Mutations in a minibinder against a phage tail assembly chaperone

The binder covers the extended N-terminal segment of a bacterial phage tail assembly chaperone, the helix that follows it, and the start of a helix near the C-terminus. This surface mixes hydrophobic side chains with charged ones and exposed backbone.

Target sequence: MITINMPKARGIKRNQLRAERAPMLSALDVEYQQADERKSTTAKKDIAQRKQALRDVTKHPAIEAATTPDDLKSLSIDNLIIT

Starting binder, 86 residues: SSSSLILDTALDLILQIQDNAKKLEALDEKEMEHMVSEIISKVAKENGVTDKDDIVKIIELLYDNIEGSKKFDKVLKKIIKKVKSQ

Co-folded model of the target and the binder:
């Protein structure tokens, strides 16, 4: 009988999210340095929060809630990092 | 990134194999190999995956993510060997 190993399929999604977040984190590192150079505490705090959302994206509860590969495909990094 | 495309393609492939699971399970090994090969080719083409190393990666991801019969496992191994030999 052919059946899906959903724990492993969630692993595929986590790896996809890791690949997608890497350039986003790199871009935010640059933005953080620029905010620091202009002494913007508000911008630095915002950027730090956005970086933390990206670092946590593979722990998002929607990944565990997915029951099919189609559910996993529907999860986008942009939607998962919205607080 | 091309890594994200391969992983998305693998999820499509897993879904397509599941959607056809009942029909696939009724086939003999030769018929199953033909049908699985056609599904792999269609999914890869639809996602723009043409590199043989990438096609092997998506089939290996399918193998890891599907609990199948020994017949199904043999079929996937045969297809991988054929793709590598191209």
């Amino acid at each position: 009988m052919i059946t899906i190993n959903m724990p492993k399929a969630r692993g595929i999604k986590r790896n996809q999210l890791r690949a997608e977040r890497a350039p986003m984190l790199s871009a935010l590192d640059v933005e953080y340095q620029q905010a620091d150079e202009r002494k913007s505490t508000t911008a630095k705090k915002d950027i730090a929060q956005r970086k933390q959302a990206l670092r946590d994206v593979t722990k998002h509860p929607a990944i565990e809630a997915a029951t099919t590969p189609d559910d996993l495909k529907s999860l986008s990094i942009d939607n998962l990092i919205i607080t | 990134s091309s890594s994200s495309l391969i992983l998305d393609t693998a999820l499509d492939l897993i879904l397509q194999i599941q959607d056809n699971a009942k029909k696939l399970e009724a086939l003999d090994e030769k018929e199953m190999e033909h049908m699985v090969s056609e599904i792999i080719s269609k999914v890869a083409k639809e996602n723009g995956v043409t590199d043989k190393d990438d096609i092997v990666k998506i089939i290996e991801l399918l193998y890891d993510n599907i609990e199948g019969s020994k017949k199904f496992d043999k079929v996937l191994k045969k297809i991988i060997k054929k793709v590598k030999s191209q």

All structures and binding effects here are computed, not measured, and may be mistaken. Each mutant is made from the best binder so far, called the parent, and compared with it.

Asp19Arg changes a residue in the binder's first helix that has no steady contact with the target. The mutant is predicted to bind more tightly and becomes the parent. Arg19 forms a salt bridge with the target's Asp70, and binder Ile14 and Leu15 gain contact with the target's Pro69. Replacing a negative charge with a long, positive side chain probably suits this acidic spot.

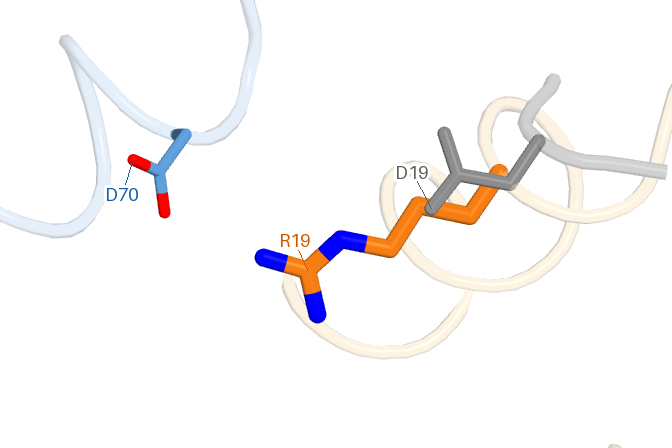
Asp19Arg beside the target's Asp70, with the old side chain gray, the new one orange and target residues blue, as in all close-ups. Dashes in these pictures mark polar contacts in a single prediction; a bond that most other predictions lack is treated as absent in the text.

Ile14Val shortens a first-helix side chain lying against the target's Ile4 and Pro69. It ranks far lower and is dropped. Valine keeps both contacts, but the Arg19 salt bridge disappears, as does the contact of binder Gln18 with Pro69. The change may disturb how the surrounding helix sits.

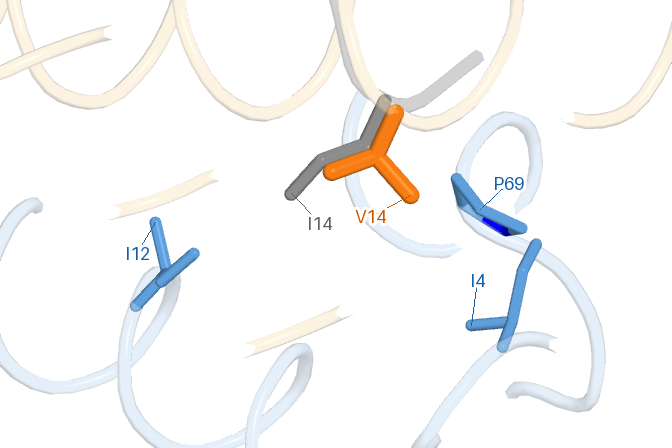
Ile14Val with the target's Ile4, Ile12 and Pro69.

Leu7Thr, Asp8Asn and Asp64Tyr come together. In the first helix, Leu7 touches the target's Ile12, Asn15 and Gln16, while Asp8 bonds to Gln16 and pairs with Lys73. In the third, Asp64 makes a backbone hydrogen bond to the target's Lys8. Predicted binding is weaker, so the parent stays. Tyr64 adds contact with Lys8, but Thr7 loses Asn15, and Asn8 touches Lys73 without either polar interaction. These losses may outweigh the gain, though no single mutation can be blamed.

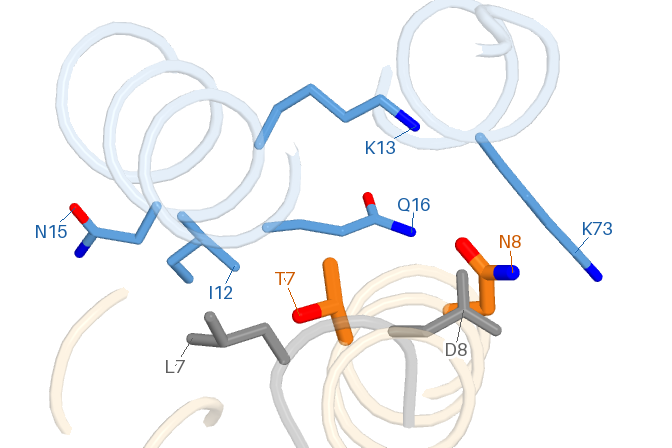
Leu7Thr and Asp8Asn with the target's Ile12, Lys13, Asn15, Gln16 and Lys73.

Gln18Leu replaces a polar first-helix residue that meets the target's Ile4 and Pro69. This mutant is predicted to bind much more weakly and is set aside. Leucine also reaches the target's Ile2 and Thr3, yet binder Ile14 loses Ile4 and Leu15 loses Pro69. It may gain its contacts by displacing its neighbors.

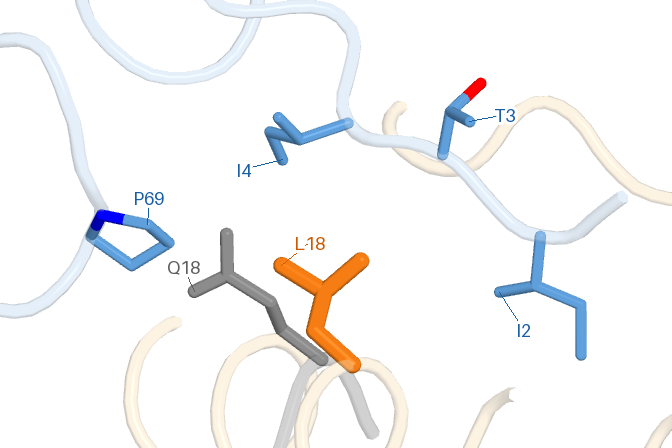
Gln18Leu with the target's Ile2, Thr3, Ile4 and Pro69.

Glu25Phe alters a first-helix residue that rests against the target's Met1 and Ile2 and hydrogen-bonds to the Ile2 backbone. The result ranks far below the parent, which is retained. Phenylalanine touches only Met1. Losing both the packing and the bond at Ile2 may be costly in this parent.

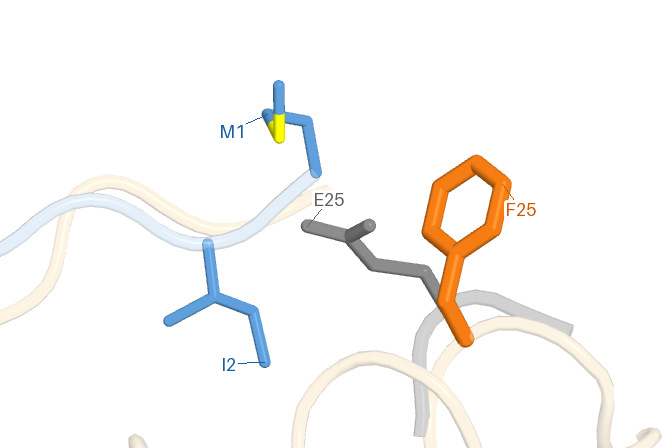
Glu25Phe with the target's Met1 and Ile2.

Glu67Thr falls in the loop after the binder's third helix, where the backbone hydrogen-bonds to the target's Thr3. Tighter binding is predicted, and the mutation is carried forward. The backbone pairing persists, and binder Ser4 gains a bond to the target's Gln16. Threonine favors extended backbone and might steady this strand-like pairing, but the contacts say little about the gain.

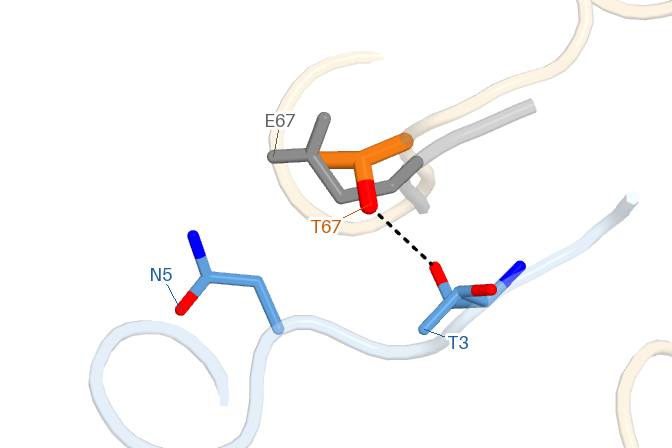
Glu67Thr with the target's Thr3 and Asn5.

Leu7Trp, Glu25Leu and Asn65Gln act on separate patches. Leu7 meets the target's Ile12, Asn15 and Gln16, and Glu25 its Met1 and Ile2. Asn65, in the third helix, touches the target's Lys8 and bonds to the backbone of Asn5 and Ala9. The combination ranks lower and is discarded. Trp7 keeps its partners and Gln65 adds packing with Ala9 and Ile12, but Leu25 cannot bond to the Ile2 backbone. Binder Asp8 also loses its salt bridge to the target's Lys73 and nears the like-charged Glu20, which may contribute.

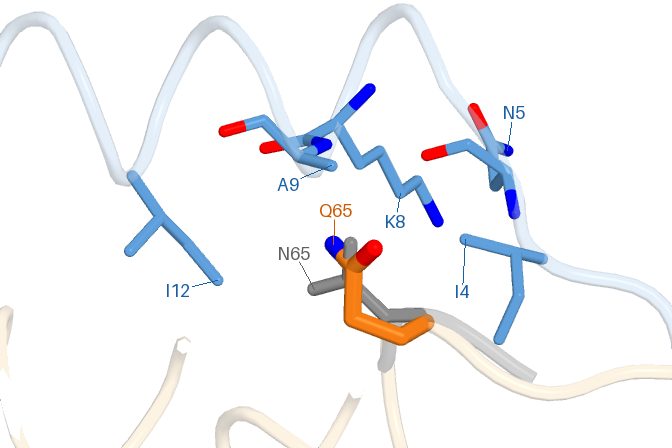
Asn65Gln with the target's Ile4, Asn5, Lys8, Ala9 and Ile12.

Ile14Asn puts an amide where isoleucine touches the target's Ile4 and Pro69. Binding is predicted to be far weaker, and the parent is unchanged. Both contacts remain, but binder Leu15 loses Pro69 and Asn65 loses its bond to the target's Ala9. As with valine, a smaller residue seems to unsettle other contacts when its neighbors stay the same.

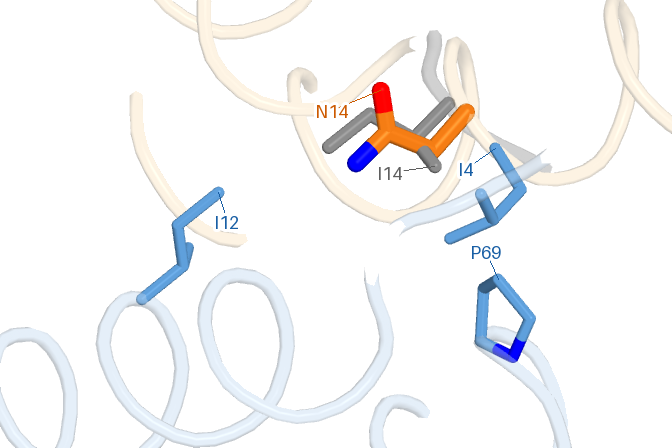
Ile14Asn with the target's Ile4, Ile12 and Pro69.

Leu15Val and Gln18His sit a turn apart in the first helix. Leu15 contacts the target's Pro69 and Asp70, and Gln18 its Ile4 and Pro69. The pair ranks higher and becomes the parent. Val15 adds the target's Lys73 and His18 adds Thr68, while the salt bridge to Lys73 passes from binder Asp8 to Asp12. A compact residue beside a polar ring may fit the start of this target helix better, although their contributions cannot be separated.

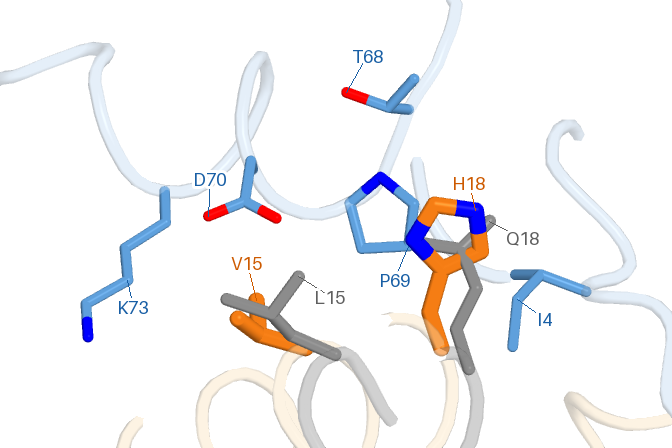
Gln18His and Leu15Val with the target's Ile4, Thr68, Pro69, Asp70 and Lys73.

Leu11Ile, Ile14Asn and Ile66Val are combined. Leu11, in the first helix, only grazes the target's Ile12, Lys13, Gln16 and Lys73. Ile14 meets the target's Ile4 and Pro69, and the loop residue Ile66 its Ile2 and Ile4. This mutant is predicted to bind more tightly, and all three mutations are kept. Ile11 settles against all four of its partners, Asn14 keeps both of its own, and Val66 makes only light contact. Binder Ala10 and Leu61 gain the target's Ile12, and Ile17 gains Ile4, while His18 loses Ile4 and Thr68. This repacking may explain why Asn14, so costly earlier, is accommodated among different neighbors.

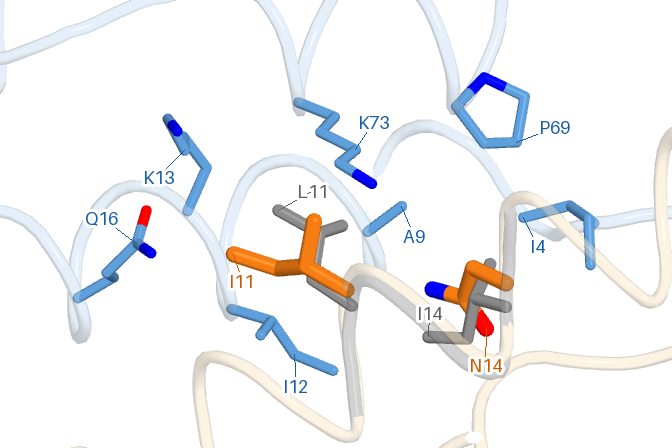
Leu11Ile and Ile14Asn with the target's Ile4, Ala9, Ile12, Lys13, Gln16, Pro69 and Lys73.

Glu25Gly and Asn65Tyr replace side chains that hydrogen-bond to the target backbone, at Ile2 and Ala9 respectively. The mutant ranks lower and is not kept. Gly25 scarcely reaches Ile2, and Tyr65 lies against the target's Lys8 and Ile12 without the Ala9 bond. Binder Leu24 and Leu61 also lose their contacts. Weakening two patches at once is a plausible cause.

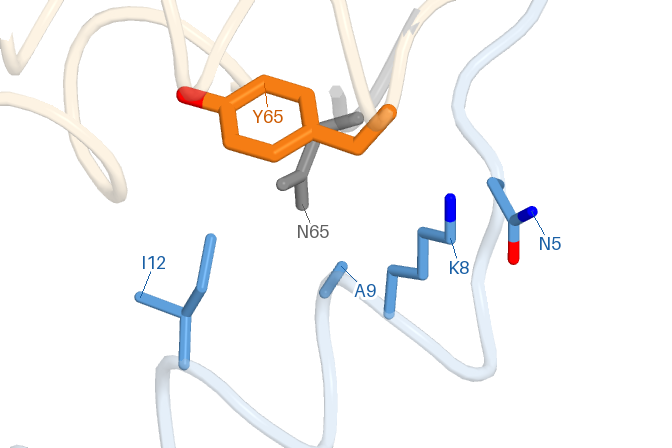
Asn65Tyr with the target's Asn5, Lys8, Ala9 and Ile12.

Leu24His and Asp64Asn change a first-helix contact with the target's Ile2 and what is now a salt bridge with its Lys8. Predicted binding is about the same, and the parent stays. His24 only brushes Ile2, and Asn64 makes a backbone hydrogen bond to Lys8 in place of the bridge. Neither original interaction appears essential.

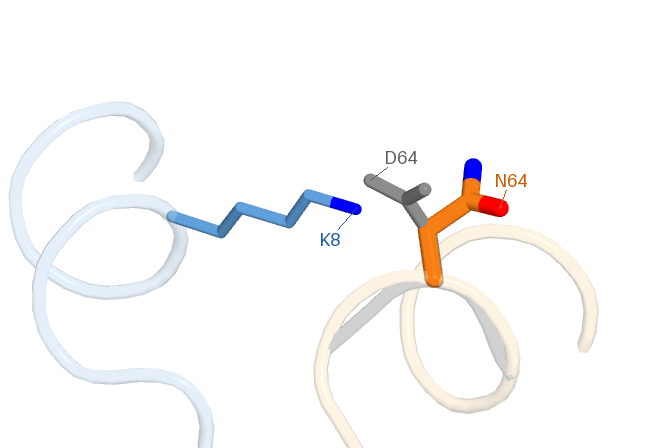
Asp64Asn with the target's Lys8.

Leu61Ile moves the branch point of a third-helix side chain touching the target's Ile12. It ranks level with the parent and is not adopted. Isoleucine preserves the contact, although binder Ala10 loses its own with Ile12. Either hydrophobic isomer seems adequate.

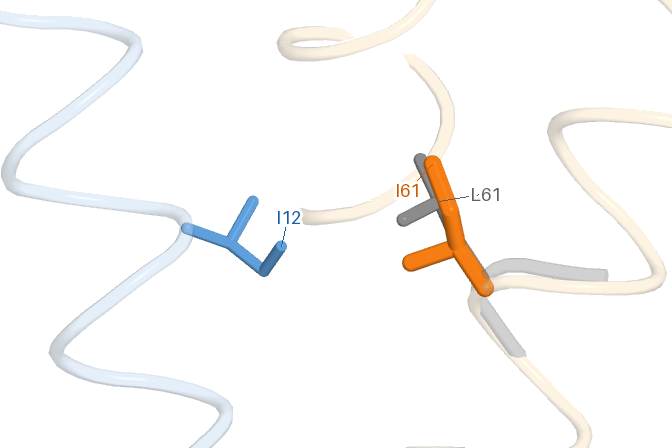
Leu61Ile with the target's Ile12.

Leu24Met, Asp64Glu and Phe72Ile are next. Leu24 and the fourth-helix residue Phe72 both touch the target's Ile2, while Asp64 pairs with its Lys8. The ranking hardly moves, leaving the parent in place. Met24 and Glu64 make only slight contact, but Ile72 still meets Ile2 and binder Ser69 joins it. Ile2 may simply remain covered well enough.

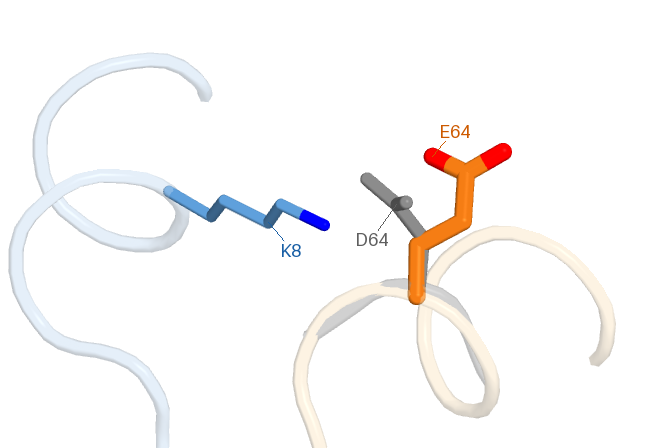
Asp64Glu with the target's Lys8.

Glu25Tyr places a ring where glutamate touches the target's Met1 and Ile2 and bonds to the latter's backbone. Predicted binding is essentially unchanged, so Glu25 stays. Tyrosine loses the bond but, unlike phenylalanine, keeps both packing contacts. The bond is apparently dispensable here, and since the parents differ, the contrast cannot be credited to tyrosine's hydroxyl.

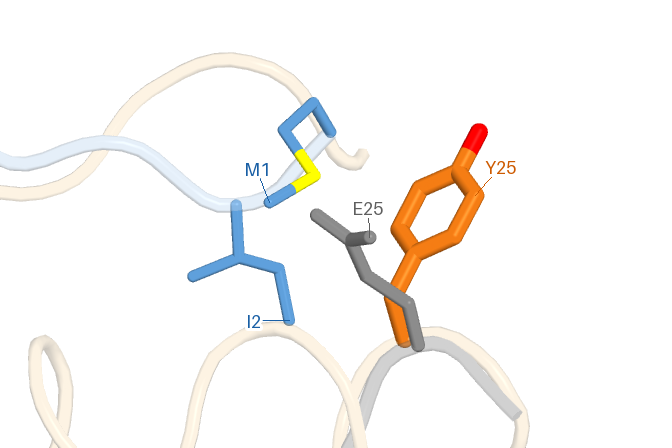
Glu25Tyr with the target's Met1 and Ile2.

Leu7Trp, on its own, enlarges a residue now touching the target's Asn15 and Gln16. The mutant ranks about equal and is passed over. Tryptophan has the same partners, and binder Asp8 again approaches the target's Glu20. The extra bulk seems to find nothing more to hold.

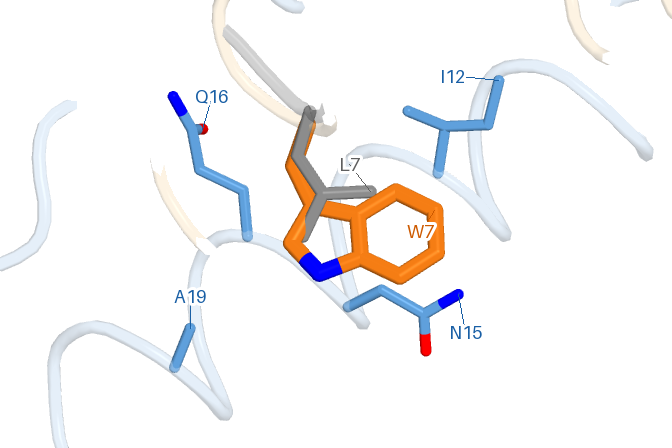
Leu7Trp with the target's Ile12, Asn15, Gln16 and Ala19.

Glu25Arg reverses the charge that lies against the target's Met1 and Ile2. No real change in binding is predicted, and the parent stands. Arginine only skims those residues and binder Leu24 loses Ile2, but binder Ser69 gains a backbone hydrogen bond with Met1, which may compensate.

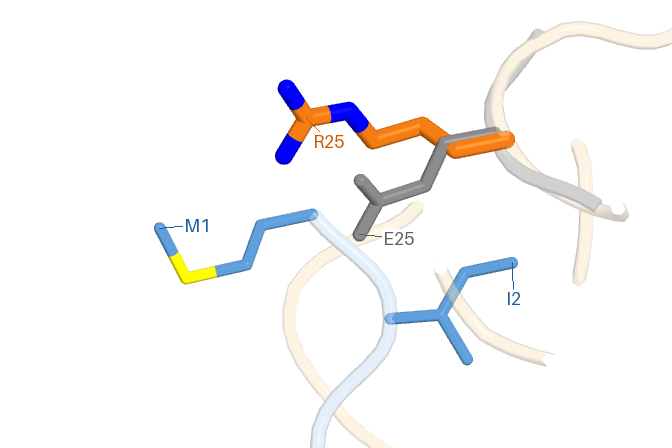
Glu25Arg with the target's Met1 and Ile2.

Glu25Asp shortens the same contact with the target's Met1 and Ile2, and Val36Ala trims a second-helix residue with no steady target contact. The pair ranks alongside the parent and is not taken up. Asp25 preserves the packing and the bond to the Ile2 backbone, and Ala36 stays clear of the target, consistent with so little change.

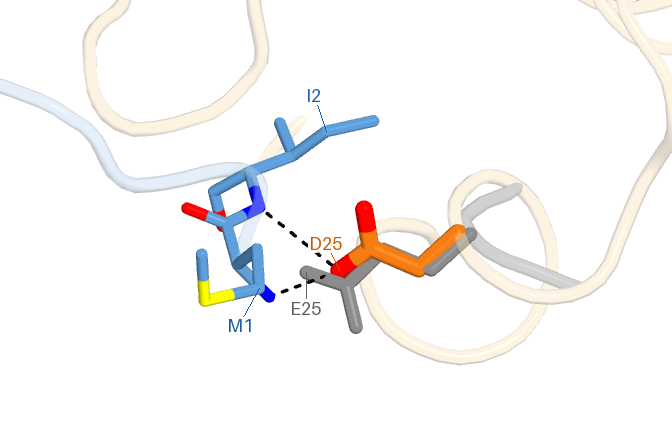
Glu25Asp with the target's Met1 and Ile2.

The best design carries Leu11Ile, Ile14Asn, Leu15Val, Gln18His, Asp19Arg, Ile66Val and Glu67Thr. It ranks far higher than the start, and its interface is predicted with confidence.

Final binder: SSSSLILDTAIDLNVQIHRNAKKLEALDEKEMEHMVSEIISKVAKENGVTDKDDIVKIIELLYDNVTGSKKFDKVLKKIIKKVKSQ

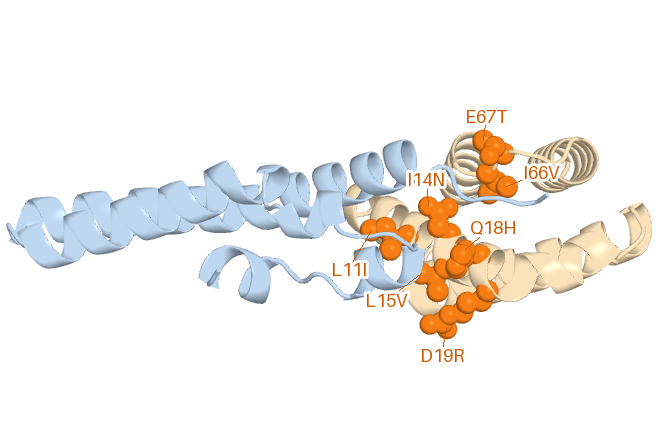
The final complex, with the target pale blue, the binder pale orange and side chains that differ from the start as orange spheres.

The predictions favor a closely fitted first helix, with branched hydrophobic residues at binder position 11, against the target's Ile12 and Lys73, and at 15, against its Pro69. They favor arginine at 19 for the target's Asp70 and an acid at 8 or 12 for its Lys73. Position 18 does well with polar glutamine or histidine, and Asn14 is favored only in the repacked setting. Across the interface, binder Asn65 and Thr67 hydrogen-bond to the target's backbone at Thr3, Asn5 and Ala9, while hydrophobic residues at 61 and 72 cover its Ile12 and Ile2.

Binder positions 7, 24, 25 and 64 tolerate some variety in the final design. The predictions argue against shrinking position 14 in isolation, leucine at 18, phenylalanine at 25 in the earlier setting, and removing the side-chain hydrogen bonds at 25 and 65 together.